Interviewer: How does a nanobody grip a site where exposed hydrophobic side chains sit beside loops rich in aspartate? The target is a bacterial BrnT family toxin.

Target sequence: MKEIIFEWDENKNQLNKVKHRIDFEEAKTVFYDDDAILFDDPDHSLEEERFLILGITEHDKLCIVSHCYRGEDNIIRIISARKATKNETKTYIRFAGGGRL

Starting nanobody: QVQLQESGGGLVQAGESLRLSCAASGGTSSNAVMGWFRQAPGKEREFVASIKRGRGPTYAMDFVKGRFTISRDNSKNTLYLQMNSLKPEDTAVYYCAAVGVDTVDGDNELTEYWGQGTQVTVSS

Predicted starting complex, target first:
Amino acid sequence: MKEIIFEWDENKNQLNKVKHRIDFEEAKTVFYDDDAILFDDPDHSLEEERFLILGITEHDKLCIVSHCYRGEDNIIRIISARKATKNETKTYIRFAGGGRL
Amino acid sequence: QVQLQESGGGLVQAGESLRLSCAASGGTSSNAVMGWFRQAPGKEREFVASIKRGRGPTYAMDFVKGRFTISRDNSKNTLYLQMNSLKPEDTAVYYCAAVGVDTVDGDNELTEYWGQGTQVTVSS
Repeated sequence: MKEIIFEWDENKNQLNKVKHRIDFEEAKTVFYDDDAILFDDPDHSLEEERFLILGITEHDKLCIVSHCYRGEDNIIRIISARKATKNETKTYIRFAGGGRL
Repeated sequence: QVQLQESGGGLVQAGESLRLSCAASGGTSSNAVMGWFRQAPGKEREFVASIKRGRGPTYAMDFVKGRFTISRDNSKNTLYLQMNSLKPEDTAVYYCAAVGVDTVDGDNELTEYWGQGTQVTVSS
């Protein structure tokens, strides 16, 4: 089984850091949140299957991370990251993560 | 739009079992997480258990651990709650819920979908 590898476009990382105050190094830590919720992203999946993951980073921020898979699904390419909205936070708490927030 | 339809509720004696079902239909963004909630008369709705479509743990509240088991059959797009060793305090309307993604004005938005509920009544 291949190890999980994260990658991203560094220019997009810098833009995301300015726009959303989250860099992709922090965003990748959401993938280790056992309570995280993974969604298909059908609007962006026509040319490349994209996904959204809602979870808590290592710095206790609840984030939505847009990503896709490459290789034999062992490479996670991070596309963007943002903080969860108030409604998204309520959903996370209600269905999975109430004790950690 | 996702539509949820619960079934399997009814009147049972304490100590007996029931299995609730929730059929999901509609929507293309799939039911990334589904769960059961319940509301007893005069009380707020409370979380019972949830299960993610993919990998990851299931969740259940302490008051039901060991007695209730949540599962899903993705080929039938159906969620189940097996309720064993039922107690009168389990009496409630049980609701199925699911979370999906909708796009509004080009932005992704998480949406909760709820069923109409099924009554479970446990007599002494």

Designer: It has to cover the greasy surface while leaving the charges with partners or water. At the start, its CDR3 loop lies across target Phe39, its framework meets the target helix carrying Arg94 and Phe95, and CDR2 reaches the acidic loops. Every structure and binding outcome here comes from computational prediction, not measurement. Numbering is sequential along each chain and follows no antibody scheme.

Interviewer: Briefly, what does Ala32Gly + Asn108Pro + Glu112Asp in the binder do to binding?

Designer: It is predicted to improve it, making this the best design so far. In CDR3, Pro108 gives up a hydrogen bond to target Asp41 but rests against target His44 and bonds through its backbone to target Arg82. Proline may also stiffen the loop. The shorter Asp112 keeps the links to target Thr91 and Arg94, while Gly32 in CDR1 eases off target Phe39.

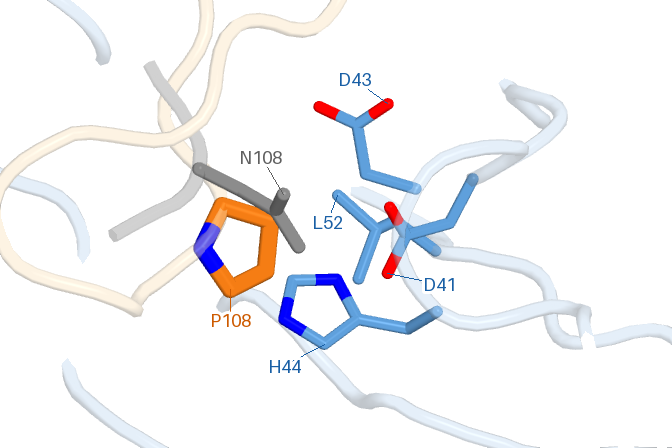
Asn108Pro near target Asp41, His44 and Leu52, with the old side chain gray, the new one orange and target residues blue. In every panel, a dashed line is a polar contact in that particular model; the description keeps to bonds found in a majority of the models.

Interviewer: My colleague thinks Ser50Leu + Arg53Lys + Leu110Tyr + Asp112Glu binds more poorly than that design. Is that true?

Designer: Yes, far more poorly in the prediction, with no reliable placement on the target. Leucine cannot make Ser50's side-chain hydrogen bond to the backbone of target Phe95, and tyrosine may crowd Leu110's niche by target Phe39 and Ile64. Both are inferences from the old contacts.

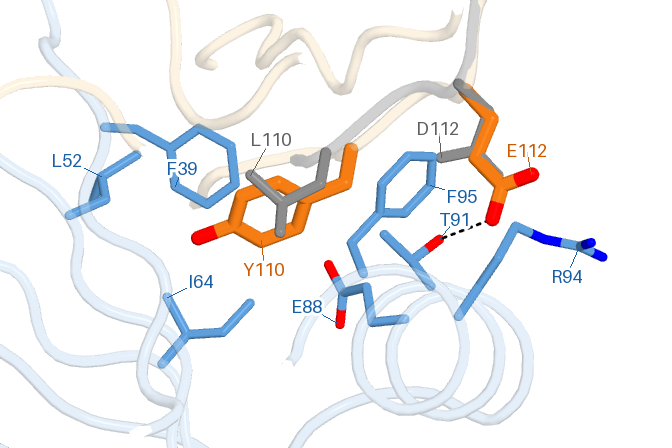
Leu110Tyr + Asp112Glu with target Phe39, Ile64, Glu88 and Arg94.

Interviewer: Rate Arg55Gly + Glu109Ile as positive, negative or null for affinity.

Designer: Null, most likely, as modelled, so neither swap is kept. CDR2 loses the salt bridge from Arg55 to target Asp34, and position 109 only grazes target Arg82 and Glu88 either way. That bridge may be worth little in competition with water.

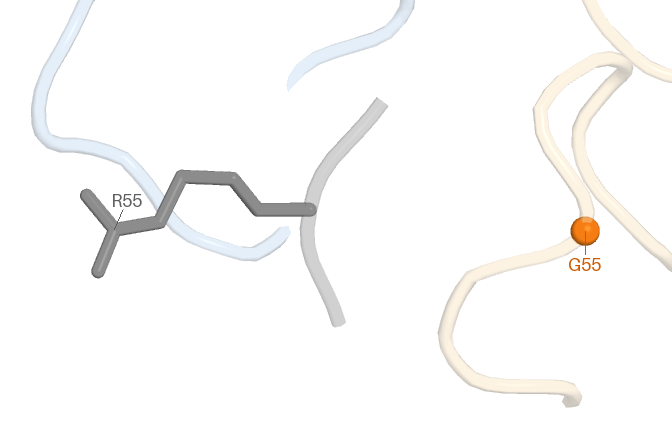
Arg55Gly, with the old binder laid onto the new pose.

Interviewer: How should Gly54Ser + Val101Phe + Thr103Ser rank against the best design so far?

Designer: Below it in predicted binding. Phe101 in CDR3 retains valine's contacts with target Phe39 and Leu52 and reaches target Pro42 and Ile64, but the binder shifts. Ser103 lacks threonine's hydrogen bond to target Asp43 and its packing against target His44. The larger ring may push the loop out of place.

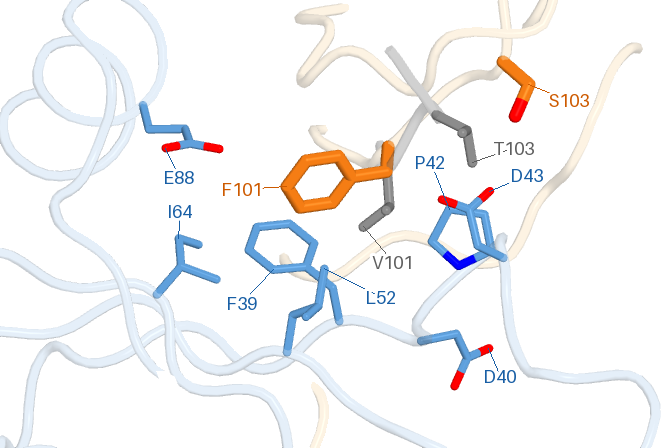
Val101Phe + Thr103Ser with target Phe39, Pro42, Asp43 and Leu52.

Interviewer: Is the Ser30Asn + Gly35Phe + Arg53Lys mutant a stronger binder?

Designer: No, it is computed to be far weaker. Lys53 keeps the charge but loses arginine's salt bridge to target Asp40 and the backbone pairing with target Leu38. Phe35 meets target Arg94, the pose moves, and binder Phe37, Ser50 and Ala97 all let go of target Phe95. Perhaps the new ring takes space the helix needs. Position 30 has no steady contact before or after.

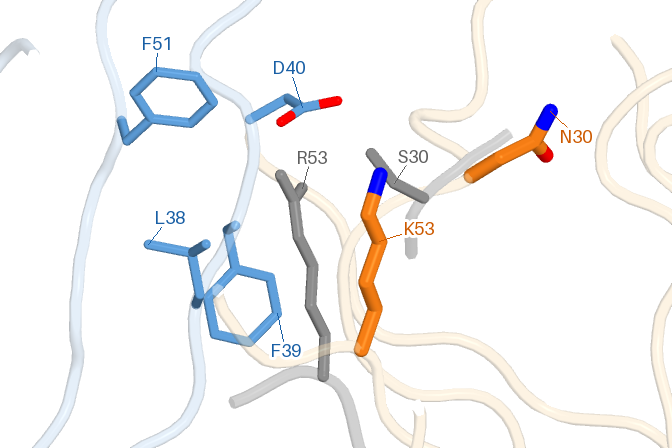
Arg53Lys + Ser30Asn with target Leu38, Phe39 and Asp40.

Interviewer: Does Gly32Thr + Arg53Ser + Tyr59His + Leu110Ile reduce the binder's hold?

Designer: Yes, the predicted hold is greatly reduced. In CDR2, Ser53 loses the links to target Leu38 and Asp40, and His59 loses tyrosine's hydrogen bond to target Asp35 and its contact with target Ala96. Thr32 finds no lasting partner. Ile110 reproduces leucine's contacts, so it seems a less likely cause.

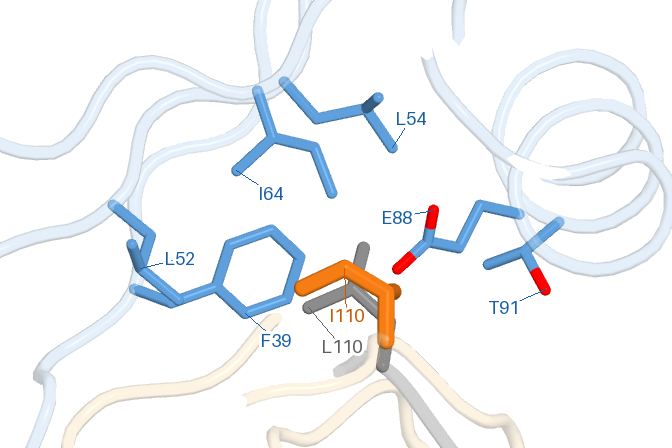
Leu110Ile with target Phe39, Leu54, Ile64 and Glu88.

Interviewer: In short, what is the effect of Asn31Ile + Val99Ala + Asp107Glu + Leu110Ile?

Designer: Modelled binding improves, and all four swaps carry forward. Ala99 still touches target Phe39 and Phe95 but releases target Thr91, which Ile110 picks up in exchange for target Leu54. These two CDR3 side chains may share the space more comfortably. Ile31 and Glu107 make no steady contact, so any contribution from them is unexplained.

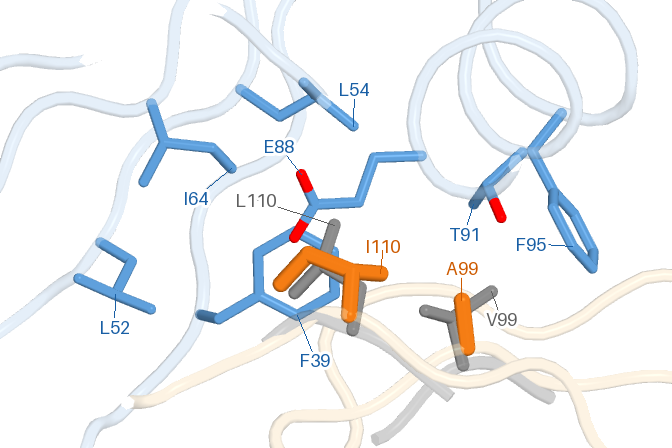
Leu110Ile + Val99Ala with target Phe39, Ile64, Thr91 and Phe95.

Interviewer: My colleague expects poorer binding from Gly32Ser + Arg55Met + Pro108Leu + Ile110Leu. Do you agree?

Designer: Yes, it is predicted to be much poorer, and no trustworthy pose emerges. The mutant removes the proline beside target His44 and Leu52 and adds a side chain where Gly32 skims the target strand around Leu38. A looser CDR3 and a crowded CDR1 are plausible, but there are no new contacts to confirm either.

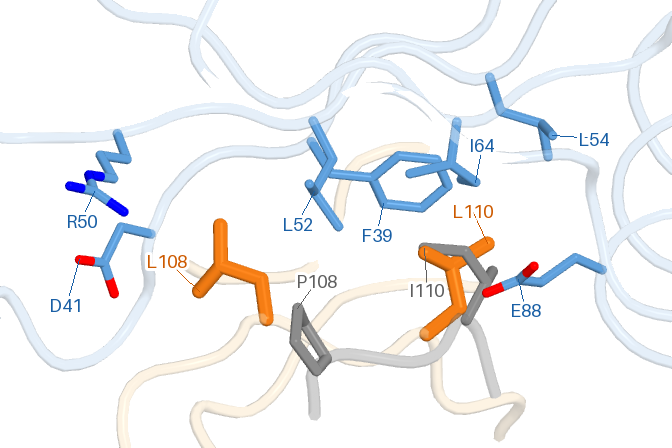
Ile110Leu + Pro108Leu with target Phe39, Asp41, Leu52 and Ile64.

Interviewer: Would you rate Val101His + Pro108Tyr + Asp112Glu positive, negative or null?

Designer: Negative, most likely, for computed affinity. His101 gains a hydrogen bond to the backbone of target Asp40, Tyr108 gains one to target Asp41, and Glu112 lies more fully along the helix. However, proline's contacts with target His44 and Arg82 disappear, and binder Ala99 leaves target Phe39. The new polar bonds may not repay the cost of shedding water.

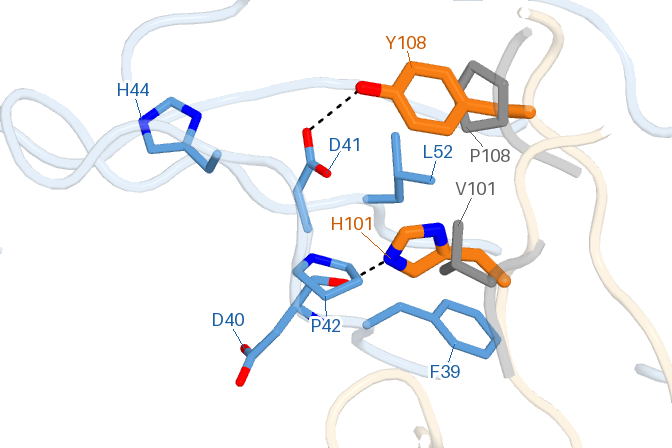
Pro108Tyr + Val101His with target Phe39, Asp40, Asp41 and His44.

Interviewer: Where does Gly32Trp + Val33Met + Ala97Tyr rank against the best design so far?

Designer: Far below it, with no dependable binding pose predicted. Each swap enlarges a residue close to the target: Gly32 skirts its strand, Val33 touches its Ile37 and Phe95, and Ala97 also meets that Phe95. There is probably too little room, however well hydrophobic groups might suit the surface.

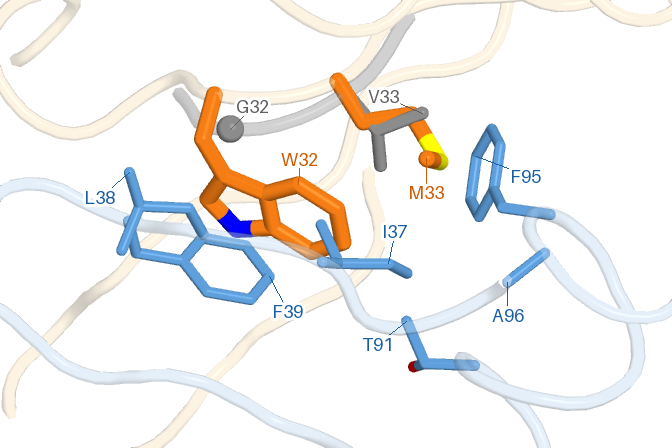
Gly32Trp + Val33Met laid onto the earlier design's pose, with target Ile37, Phe39 and Phe95.

Interviewer: Does Gly100Ala + Glu109His make a stronger binder?

Designer: Yes, stronger by prediction, and it becomes the best design so far. Direct contacts explain little, since Ala100 only brushes target Phe39, as glycine does, and His109 only brushes target Arg82, Thr85 and Glu88. Alanine may steady CDR3, and histidine removes a negative charge near that glutamate. Elsewhere, binder Phe47 and Tyr59 settle against target Phe95 and Ala96, respectively.

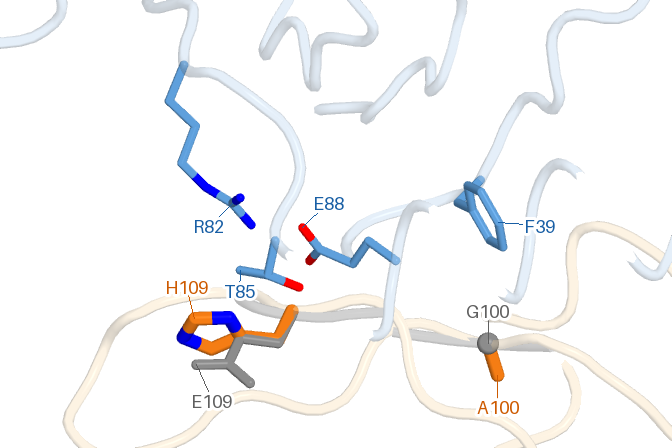
Glu109His + Gly100Ala with target Phe39, Arg82, Thr85 and Glu88.

Interviewer: Does Gly54Ala + Arg55Gly + Pro57Lys loosen the hold?

Designer: No, the modelled hold becomes firmer, and these CDR2 swaps are kept. Ala54 puts a methyl group against target Leu38, where glycine has no steady contact. Lys57 replaces a glancing touch on target Asp34 with a salt bridge to target Asp35, a natural match for this acidic loop. Position 55 is unengaged either way, so the other two probably matter more.

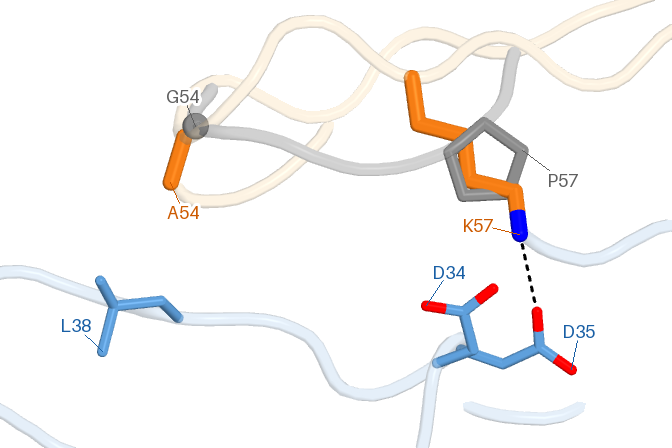
Pro57Lys + Gly54Ala with target Asp34, Asp35 and Leu38.

Interviewer: Briefly, Gly32Ala + Ala99Val and binding?

Designer: The pair impairs predicted binding severely. Both swaps restore starting residues and their contacts, Ala32 with target Phe39 and Val99 with target Thr91. Yet binder Phe47, Ser50 and Lys52 lose packing against target Gly97, Phe95 and Ile37, respectively. A little extra bulk at the center may prop the surrounding surfaces apart.

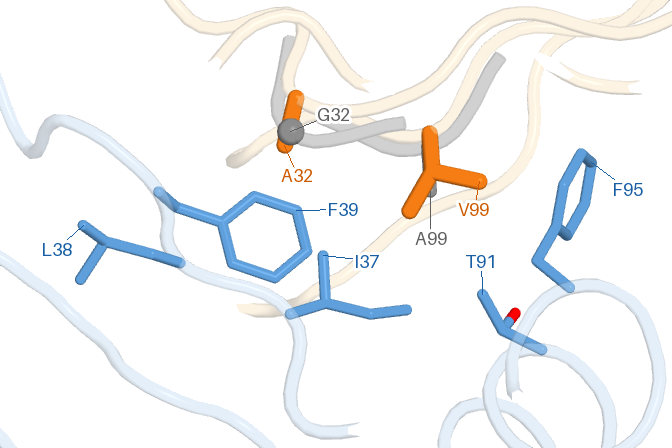
Ala99Val + Gly32Ala with target Ile37, Phe39, Thr91 and Phe95.

Interviewer: Is Val33Phe + Gly35Arg + Ala97Val + Ile110Tyr a poorer binder, as my colleague suspects?

Designer: Yes, it is expected to be far poorer, and its position on the target is unresolved. Val33, Gly35 and Ala97 sit around target Phe95, while Ile110 fits against target Phe39 and Ile64. Enlarging them all probably overfills both spots, and arginine also brings a charge into hydrophobic surroundings.

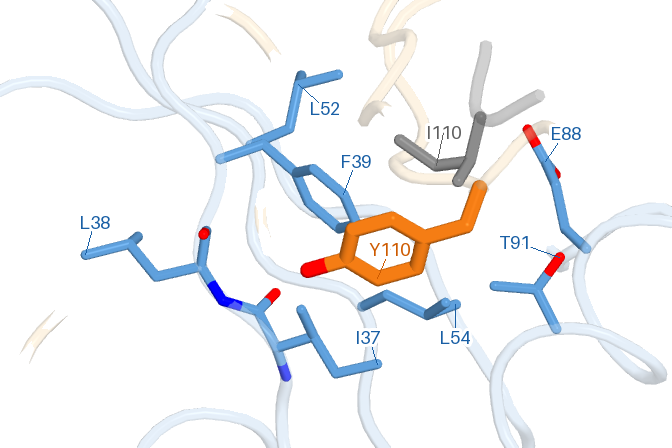
Ile110Tyr laid onto the earlier design's pose, with target Phe39, Leu52, Leu54 and Glu88.

Interviewer: Is Arg53Leu + Ala99Val + Ala100Gly + Pro108Ser positive, negative or null for affinity?

Designer: Most likely negative, according to the prediction. Ser108 hydrogen-bonds to target Asp41 and His44 but lacks proline's packing against target His44 and Leu52, and with Gly100 it may slacken CDR3. Leu53 gives up only a faint contact with target Asp40. Binder Phe47, Ser50 and Lys52 lose the same packing as in the other Ala99Val mutant, which casts suspicion on valine.

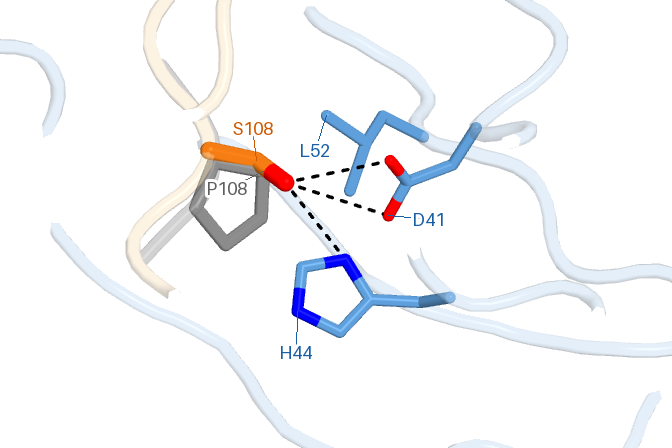
Pro108Ser with target Asp41, His44 and Leu52.

Interviewer: How does Ser29Pro + Ile110Leu rank against the best design so far?

Designer: Below it in modelled binding. Leu110 keeps isoleucine's contacts and adds target Leu54, but nearby binder Pro108 loses its backbone hydrogen bond to target Arg82. Position 29 in CDR1 hardly reaches the target in either form. Leucine's different branching may nudge CDR3, although proline could also be reshaping CDR1.

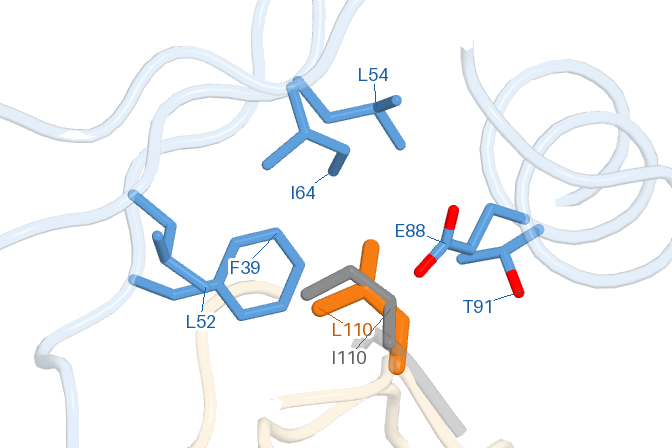
Ile110Leu with target Phe39, Leu54, Ile64 and Glu88.

Interviewer: Is the Gly32Asn + Tyr59His mutant stronger?

Designer: No, it is predicted to be much weaker. Asn32 gains contacts with target Leu38, Phe39 and the backbone of Asp40. His59, however, trades tyrosine's hold on target Asp35 and Ala96 for contact with target Gly97, and binder Lys52 moves its hydrogen bond from the backbone of target Asp34 to that of Asp35. Histidine may be too short to stand in for tyrosine, and asparagine may act as a wedge.

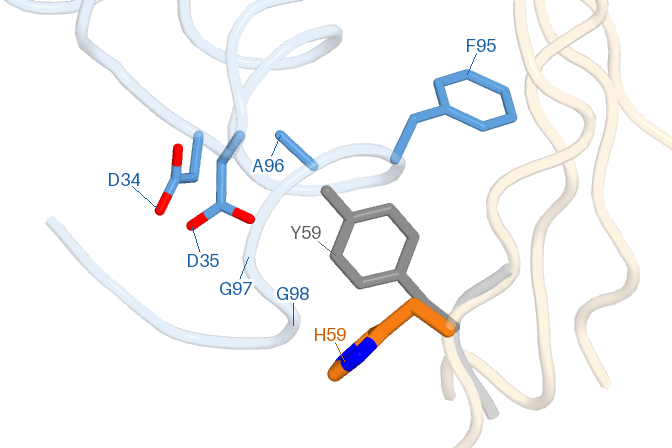
Tyr59His with target Asp35, Ala96 and Gly97.

Interviewer: Does Val104Ile + His109Tyr weaken the hold on the target?

Designer: No, the computed hold is about the same, and the swaps are not kept. Position 104 has no stable contact with either side chain. Tyr109 leans on target Arg82 and Thr85, where histidine makes at most light contact, but that extra packing brings no evident benefit.

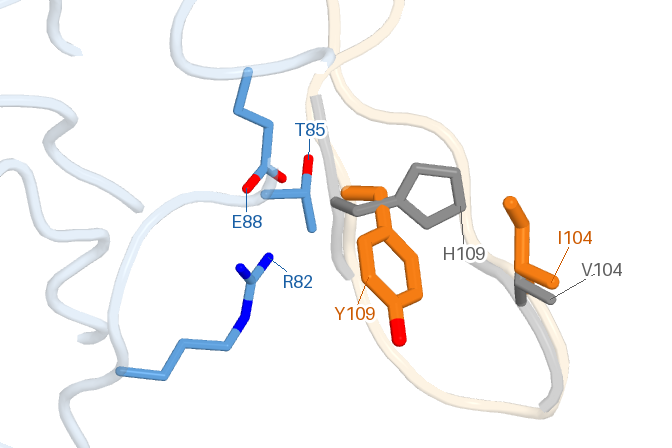
His109Tyr + Val104Ile with target Arg82, Thr85 and Glu88.

Interviewer: Which design is best overall?

Designer: The one carrying Asn31Ile + Ala32Gly + Gly54Ala + Arg55Gly + Pro57Lys + Val99Ala + Gly100Ala + Asp107Glu + Asn108Pro + Glu109His + Leu110Ile + Glu112Asp. It is predicted to bind far better than the starting nanobody, with a confidently modelled interface.

Its sequence: QVQLQESGGGLVQAGESLRLSCAASGGTSSIGVMGWFRQAPGKEREFVASIKRAGGKTYAMDFVKGRFTISRDNSKNTLYLQMNSLKPEDTAVYYCAAAAVDTVDGEPHITDYWGQGTQVTVSS

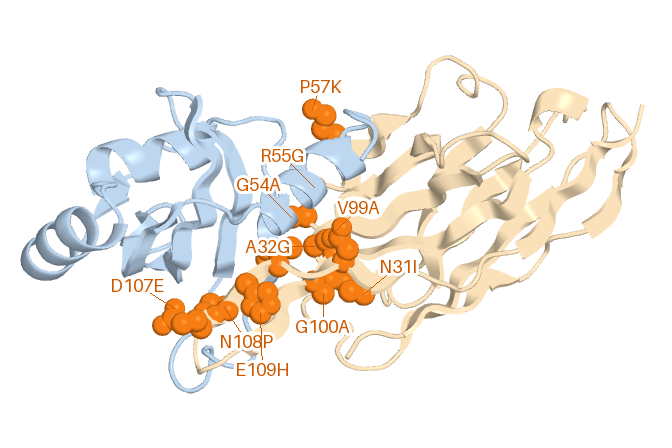
The whole final complex, with the target pale blue, the binder pale orange and side chains that differ from the start as orange spheres.

Interviewer: What does this target want from a binder?

Designer: The predictions favor a close fit around target Phe39 and Phe95, built from compact binder residues: Gly32, Val33, Gly35, Ala97, Ala99, Val101 and Ile110. The framework aromatics Phe37, Phe47 and Trp114 cover the target helix, and Pro108 sits against target His44 and Leu52.

Around that core, they favor well-placed polar groups. Binder Ser50 and Lys52 bond to the target backbone, Lys57 and Tyr59 engage target Asp35, Thr103 meets target Asp43, and Asp112 pairs with target Thr91 and Arg94.

They disfavor added bulk in the core, any side chain tried in place of Gly32, and replacing binder Arg53, Tyr59 or Pro108, even when new contacts appear. Because every mutant combines swaps, each of these preferences remains an inference.